Mutations at the interface of an antibody Fv with a bacterial cytotoxin

Target cytotoxin: MASKDRIRRKLRVPEEVVALIRGCHPQLKRKIKAGLRHILTEPESGKSLKDELEGIKSYRISRFRIIYRISSKQIIDVVAVGPRKTIYEETYRIIKKESNP

Starting Fv: VH: DVQLQESGPSLVKPSQTLSLTCSVTGDSVRRGFWSWIRKFPGNRLEYMGYVFSKENTRYNPSLKSRISITRDTSKNQYYLDLNSVTTEDTATYYCANMNLFYWGQGTLVTVSA VL: DIVLTQSPATLSVTPGNSVSLSCRASQSVGNDLHWYQQKSHESPRLLIKYASKRVSGIPSRFRGRGRGTRFRLSINSVETEDFGMYFCQQDRQPPYTFGGGTKLEIK

This is the structural model for those sequences.
Amino acid sequence: MASKDRIRRKLRVPEEVVALIRGCHPQLKRKIKAGLRHILTEPESGKSLKDELEGIKSYRISRFRIIYRISSKQIIDVVAVGPRKTIYEETYRIIKKESNP
Amino acid sequence: DVQLQESGPSLVKPSQTLSLTCSVTGDSVRRGFWSWIRKFPGNRLEYMGYVFSKENTRYNPSLKSRISITRDTSKNQYYLDLNSVTTEDTATYYCANMNLFYWGQGTLVTVSA
Amino acid sequence: DIVLTQSPATLSVTPGNSVSLSCRASQSVGNDLHWYQQKSHESPRLLIKYASKRVSGIPSRFRGRGRGTRFRLSINSVETEDFGMYFCQQDRQPPYTFGGGTKLEIK
Repeated sequence: MASKDRIRRKLRVPEEVVALIRGCHPQLKRKIKAGLRHILTEPESGKSLKDELEGIKSYRISRFRIIYRISSKQIIDVVAVGPRKTIYEETYRIIKKESNP
Repeated sequence: DVQLQESGPSLVKPSQTLSLTCSVTGDSVRRGFWSWIRKFPGNRLEYMGYVFSKENTRYNPSLKSRISITRDTSKNQYYLDLNSVTTEDTATYYCANMNLFYWGQGTLVTVSA
Repeated sequence: DIVLTQSPATLSVTPGNSVSLSCRASQSVGNDLHWYQQKSHESPRLLIKYASKRVSGIPSRFRGRGRGTRFRLSINSVETEDFGMYFCQQDRQPPYTFGGGTKLEIK
């Protein structure tokens, strides 16, 4: 409780991710929101991804994943949220789209 | 900088397996979506599928289990195998990287007895 | 599968006039919609990526617009080298389908 008041982090969530969360079944939506709060508190708790997705972390929620990046000491960027089966391919597509202006 | 080149037979008999190779220079097939697309007579384009890192693949359901897309990172190549072809599989076949919008020149494959 | 419907199937135009080609998606593709030109015996040539971003080297007379399910490609003052097939393609979700195409031909 007390120590997290010294590190004030902002979570940036893309519009497409917000829409996905809003469309989820209520139980899953609550779990995703709880996961986002946990990431804000403990950003290093996610699994560090490798290879073409290096620098990105994955937080598990049942069969879903929250994909995020620690952009600075105070900023966490959500990249994608989705099912485990498809999320890493989707993440790669998003990252390549970002680097293809 | 990135170049893709299709190679393989131009004539395949019905019921056989159509096998094509895409040779890639200027980028590694270890990363990205390495795709096959075909153009039928009459100018219809069909996205056939891709291979993604660690042999993750996705295929157009219209091809069901007839299609296989694989890669060889040591040769920097990826491959199309299409089983049990019929004359309806006659098309120009393209390899492509859809993330970077690179296309090969295309190779015409005729399926005929 | 996301179906892309292009209209018209054929568009006849006198050089110097302007045209607009339509692509409609069966469900939203955001801006993940791309436009290709294909002439006989050539590979598809990317004109517009992500609905509205003209590729380097493509003449400014080509302009794309749209988002979601409705997209258009405009060609201002059509030139003789512009005749050929035009395809839209989505890469929002696999399979990354193509539209049926619009043939742009001389009137």

The site lay along a charged helix near the toxin's C-terminus, which presented Glu89, Tyr92, Arg93, Lys96 and Lys97, and it extended to Glu52 in a loop and to Asn100 and Pro101 in the tail. All structures were computed, and every binding outcome was inferred from them without measurement. Antibody residues carry the prefix H: (heavy) or L: (light), and unprefixed residues belong to the target. Numbering runs sequentially along each chain.

In the starting model, H:Phe33 and H:Phe52 lay against Glu89 and Tyr92, while Glu89 took a hydrogen bond from H:Tyr50 and a salt bridge from H:Arg58. H:Arg31 and H:Ser53 met Glu52, and H:Asn99 rested on Lys96. The light chain surrounded Lys97 and reached the tail.

Round 1 tested L:D32G/L:K53Q. L:Asp32 in CDR-L1 had formed a salt bridge with Lys97, and L:Lys53 in CDR-L2 had rested on Pro101. The result was a large predicted loss, and the starting design remained the incumbent. The variant could not be placed reliably on the toxin. Glycine removes a charge partner for Lys97 and may loosen the loop, although the effects of the two mutations were not separated.

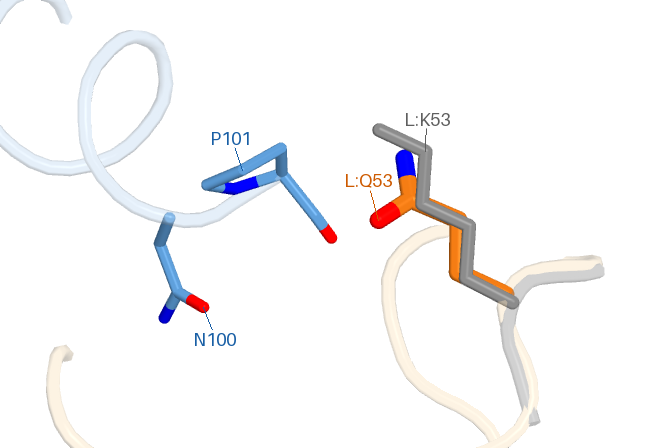
L:K53Q is overlaid on the earlier pose near Asn100 and Pro101, with the old side chain gray, the new one orange and target residues blue. Dashes in these pictures mark polar contacts in a single prediction; some don't hold up in repeat predictions, and the text doesn't count them.

Round 2 introduced H:N56V in CDR-H2, where the asparagine had only grazed Glu89. The variant was expected to be a stronger binder and became the incumbent. Valine sat against Glu89, and the framework residue L:Lys49 gained a hydrogen bond to the backbone of Asn100. A small branched hydrocarbon probably suited the aliphatic stem of a glutamate whose carboxylate already had polar partners.

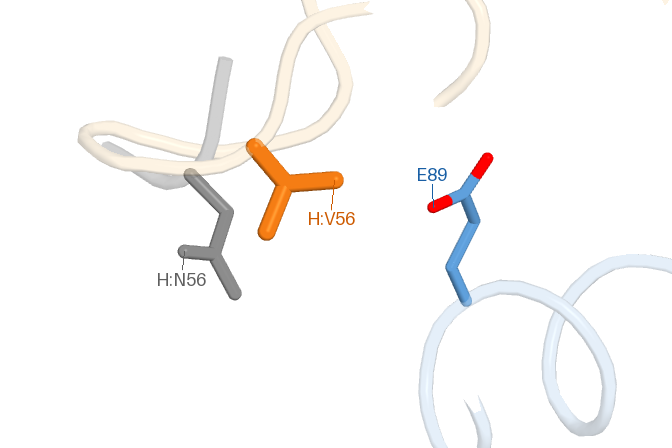
H:N56V is shown beside Glu89.

Round 3 combined L:Y50M/L:R92L. L:Tyr50 in CDR-L2 had lain against Lys97, while L:Arg92 in CDR-L3 had made marginal contact with Glu16 and Arg93. The pair was expected to hurt badly and was dropped. No dependable pose emerged. Losing the flat ring beside Lys97 was a plausible cause, but the loss of the arginine could also have contributed.

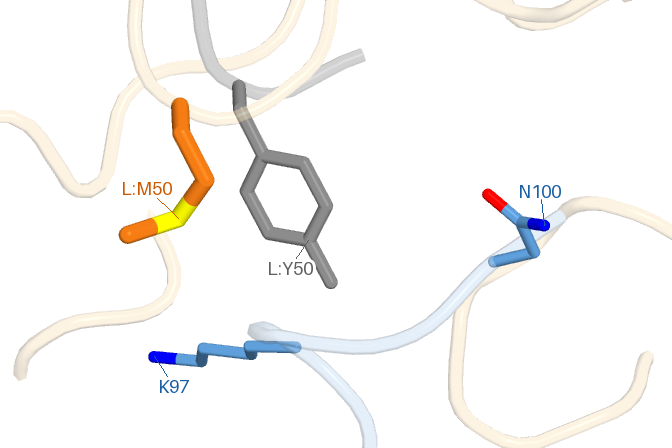
L:Y50M is shown with Lys97 and Asn100.

Round 4 made the single mutation L:K53R, at a lysine that had no persistent target contact in the incumbent. Predicted binding was essentially unchanged, and the incumbent stayed. Arginine brushed Lys97, Asn100 and Pro101, while L:Lys49 lost its bond to the Asn100 backbone. The larger cation apparently offered no net advantage.

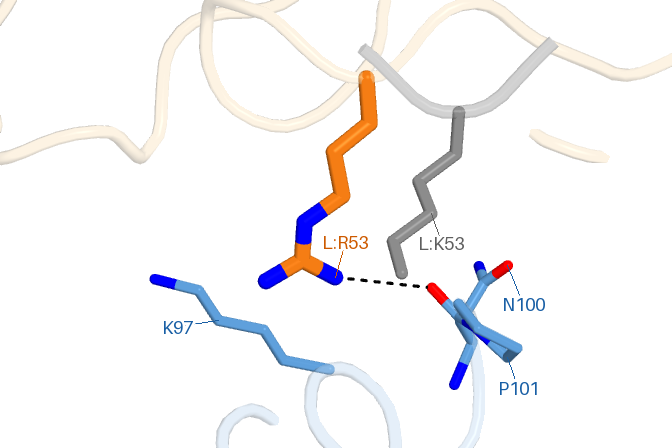
L:K53R is shown with Lys97, Asn100 and Pro101.

Round 5 tested L:D32Y, replacing an aspartate that now formed salt bridges with both Arg93 and Lys97. This variant was expected to be a weaker binder and was not kept. Tyrosine lay against the same two side chains, but in this background its packing evidently did not repay the lost charge pairing.

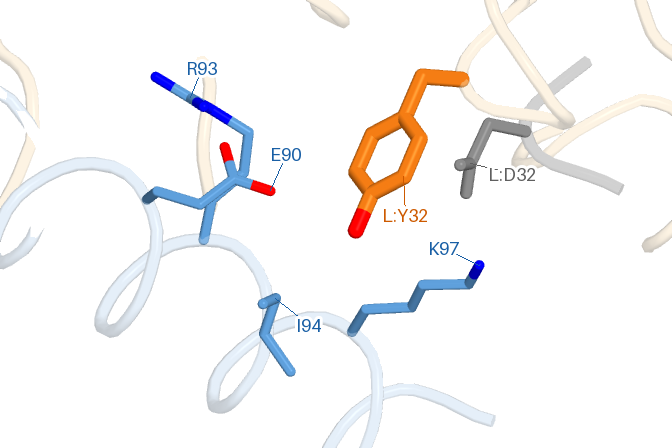
L:D32Y is shown among Glu90, Arg93, Ile94 and Lys97.

Round 6 brought together H:F52I/H:N99G/H:F101H. H:Phe52 in CDR-H2 had covered Glu89 and Tyr92. In CDR-H3, H:Asn99 had contacted Lys96 and bonded to Asn100 through its backbone, and H:Phe101 had skimmed Asn100. A large predicted loss left the incumbent in place. The binding geometry became uncertain, so no single mutation could be blamed. Removing an aromatic face and making CDR-H3 more flexible were both possible costs.

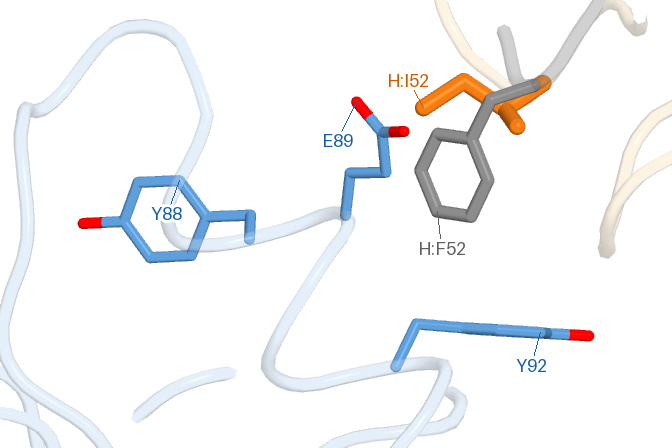
H:F52I is overlaid on the earlier pose beside Tyr88, Glu89 and Tyr92.

In round 7, L:D32L replaced the aspartate that paired with Arg93 and Lys97. The mutation was expected to hurt severely and was discarded. The complex could not be modelled with confidence. Leucine offers neither a negative charge nor the polar aromatic ring of tyrosine, which probably made it a poor neighbor for two cations.

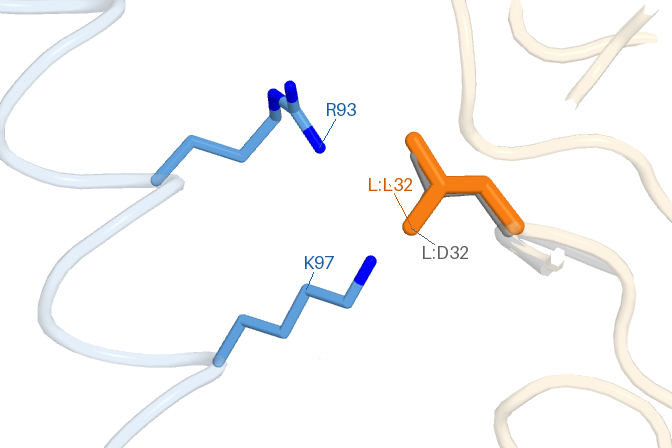
L:D32L is overlaid on the earlier pose beside Arg93 and Lys97.

Round 8 tried L:D32E at the same salt-bridging aspartate. The variant was expected to be a much weaker binder, and the incumbent was retained. It yielded no trustworthy pose from which to read contacts. Since the charge was preserved, charge alone seemed insufficient here, and the extra methylene may have put the carboxylate out of position.

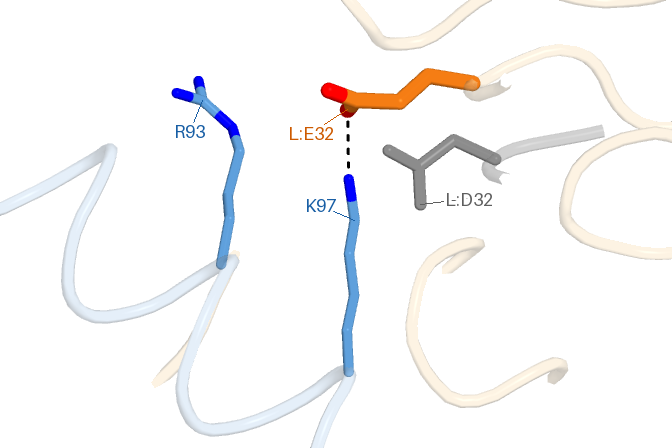
L:D32E is shown with Arg93 and Lys97.

Round 9 introduced H:L100E/L:G30K/L:D91S. Neither H:Leu100 in CDR-H3 nor L:Gly30 in CDR-L1 had contacted the target consistently, and L:Asp91 in CDR-L3 had only just reached Arg93. The set gave a predicted gain and became the incumbent. H:Glu100 formed a salt bridge with Lys96, L:Lys30 formed one with Glu16, and L:Ser91 stayed at the margin of Arg93. L:Tyr50 gained contact with Asn100, while L:Lys49 lost its bond to that residue's backbone. Turning idle positions into complementary charges was the likeliest explanation, although no mutation was tested alone.

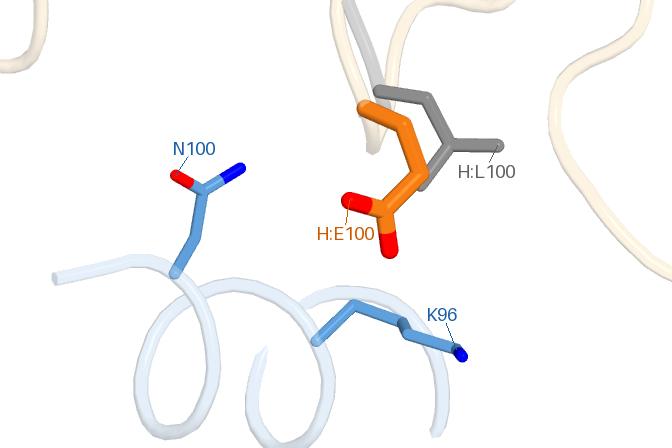
H:L100E is shown with Lys96 and Asn100.

Round 10 tested H:R30M/H:F52T. H:Arg30 in CDR-H1 had formed salt bridges with Asp51 and Glu52, and H:Phe52 had pressed against Glu89 and Tyr92. The predicted loss was large, and the pair was rejected. Neither new side chain held on to the target. H:Ser53 and H:Lys54 picked up Tyr88, but H:Arg31 left Tyr92, H:Phe33 left Arg93 and L:Tyr50 left Asn100. Removing a charged anchor and an aromatic contact together appeared to disturb the interface in both chains.

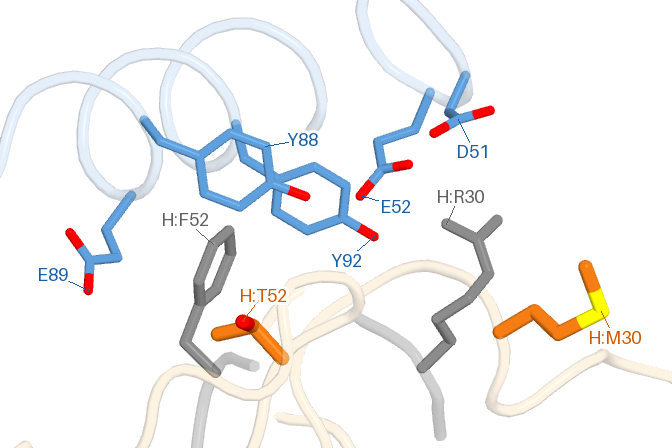
H:R30M/H:F52T is shown with Asp51, Glu52, Tyr88, Glu89 and Tyr92.

Round 11 applied L:K53R to the newer incumbent, in which the lysine lightly touched Pro101. The mutation was expected neither to help nor to hurt, and it was not adopted. Arginine donated a hydrogen bond to the Asn100 backbone, but such a bond at a presumably mobile chain end may have been worth little.

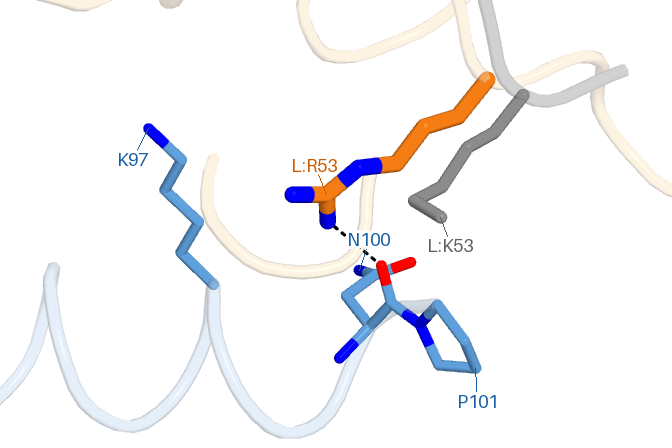
L:K53R is drawn beside Lys97, Asn100 and Pro101.

Round 12 paired H:F33M/L:D32Y. H:Phe33 in CDR-H1 had contacted Glu89, Tyr92 and Arg93, and L:Asp32 still held its salt bridges with Arg93 and Lys97. Together the mutations were expected to help, and both were carried forward. Methionine kept Glu89 and Tyr92 but released Arg93, while tyrosine lay against Arg93 and Lys97. Contacts around the acidic loop shifted as well. H:Arg31 gained Asp51 and left Tyr92, H:Phe52 and H:Ser53 engaged Glu52, and H:Arg30 lost its bridge to Glu52.

Because L:D32Y alone had been a predicted loss in round 5, its value may have depended on context. The flexible methionine could have freed Arg93 to settle against the ring, but the round 9 mutations were also present by now, and methionine might simply have outweighed a continuing cost.

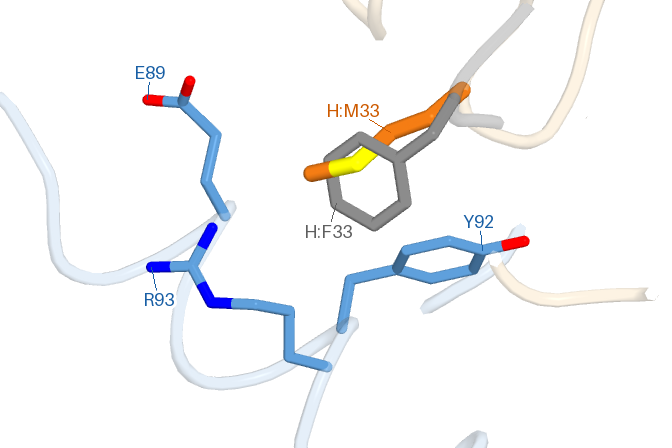
H:F33M is shown with Glu89, Tyr92 and Arg93, with the previous binder overlaid on the new pose.

Round 13 tested H:M33E/H:F52D/L:K30S. H:Met33 had touched Glu89 and Tyr92, H:Phe52 had touched those residues along with Glu52 and Tyr88, and L:Lys30 had paired with Glu16. The variant was expected to be a far weaker binder and was set aside. No reliable placement was found. The new carboxylates probably faced repulsion from Glu89 and Glu52 where nonpolar surface had been, and serine could not replace the salt bridge to Glu16.

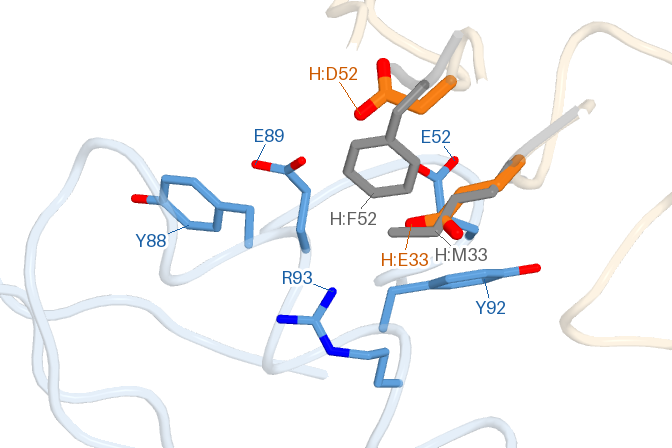
H:M33E/H:F52D is overlaid on the earlier pose among Glu52, Tyr88, Glu89, Tyr92 and Arg93.

Round 14 introduced L:K53T/L:S91Q. In this incumbent L:Lys53 had bonded to the Asn100 backbone and rested on Pro101, while L:Ser91 had grazed Arg93. A predicted loss followed, and the incumbent stood. Threonine made no lasting contact, and glutamine remained peripheral to Arg93. H:Arg31, H:Gly32 and L:Tyr32 gained polar contacts, but the hydrogen bonds from H:Ser53 to Glu52 and between L:Tyr96 and Arg93 disappeared, as did the contact of L:Tyr50 with Asn100. Threonine was probably too short to reach the tail, and the bulkier glutamine may have disturbed the surroundings of Arg93.

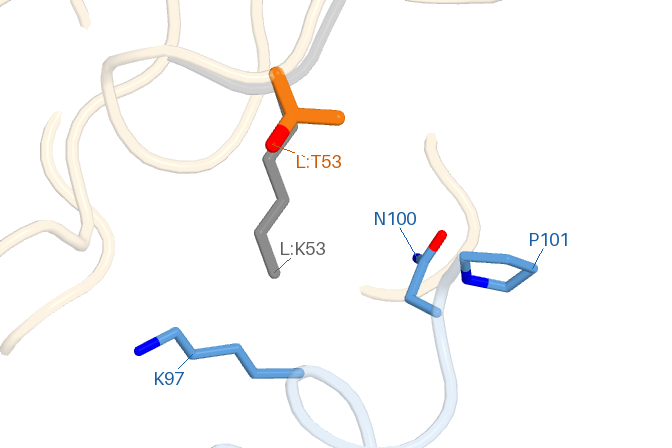
L:K53T is shown with Lys97, Asn100 and Pro101.

Round 15 combined H:E100D/L:N31D/L:K53R. H:Glu100 had lain against Lys96 and formed a salt bridge with it, L:Asn31 in CDR-L1 had hydrogen-bonded to Lys97, and L:Lys53 had held Asn100 and Pro101. The combination produced a predicted gain and replaced the incumbent. H:Asp100 kept the bridge to Lys96, and L:Asp31 formed one with Lys97. L:Arg53 bonded to the backbones of Lys97 and Asn100 and lay against Lys97 and Pro101, although its charge came close to that of Lys97. L:Asp31 plausibly restored the charge partner that Lys97 had lost in round 12. L:K53R alone had twice been neutral in other backgrounds, and the share of each mutation here remained unresolved.

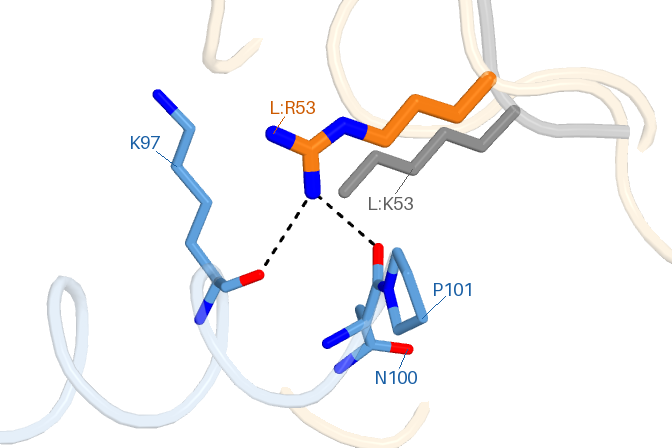
L:K53R appears next to Lys97, Asn100 and Pro101.

The round 15 design was the best overall and was expected to be a much stronger binder than the start. It carried H:F33M/H:N56V/H:L100D and L:G30K/L:N31D/L:D32Y/L:K53R/L:D91S.

Final Fv: VH: DVQLQESGPSLVKPSQTLSLTCSVTGDSVRRGMWSWIRKFPGNRLEYMGYVFSKEVTRYNPSLKSRISITRDTSKNQYYLDLNSVTTEDTATYYCANMNDFYWGQGTLVTVSA VL: DIVLTQSPATLSVTPGNSVSLSCRASQSVKDYLHWYQQKSHESPRLLIKYASRRVSGIPSRFRGRGRGTRFRLSINSVETEDFGMYFCQQSRQPPYTFGGGTKLEIK

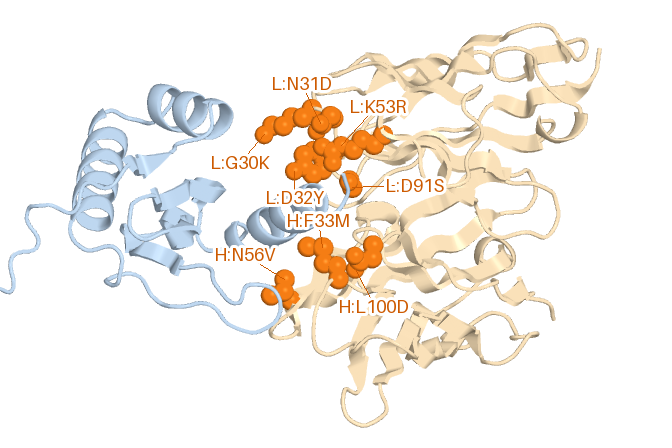
The whole final complex is shown with the target pale blue, the binder pale orange and side chains that differ from the start as orange spheres.

Taken together, the predictions favored a binder that covered Glu89 and Tyr92 with nonpolar side chains: phenylalanine at H:52, methionine or phenylalanine at H:33 and valine at H:56, with H:Tyr50 and H:Arg58 satisfying the Glu89 carboxylate. Around this patch they favored complementary charges, namely acids at H:100 and L:31 for Lys96 and Lys97, and bases at H:30 and L:30 for Asp51 and Glu16. Arg93 and Lys97 were best met at L:32 by aspartate, or by tyrosine in the later background that included H:Met33. The tail was served by the ring of L:Tyr50 and a long basic side chain at L:53.

The predictions disfavored leucine and glutamate at L:32, each tested alone. On the less direct evidence of combined mutations, they also argued against glycine at L:32, acids at H:33 and H:52, neutral replacements at L:53, and removal of the rings at H:52 and L:50.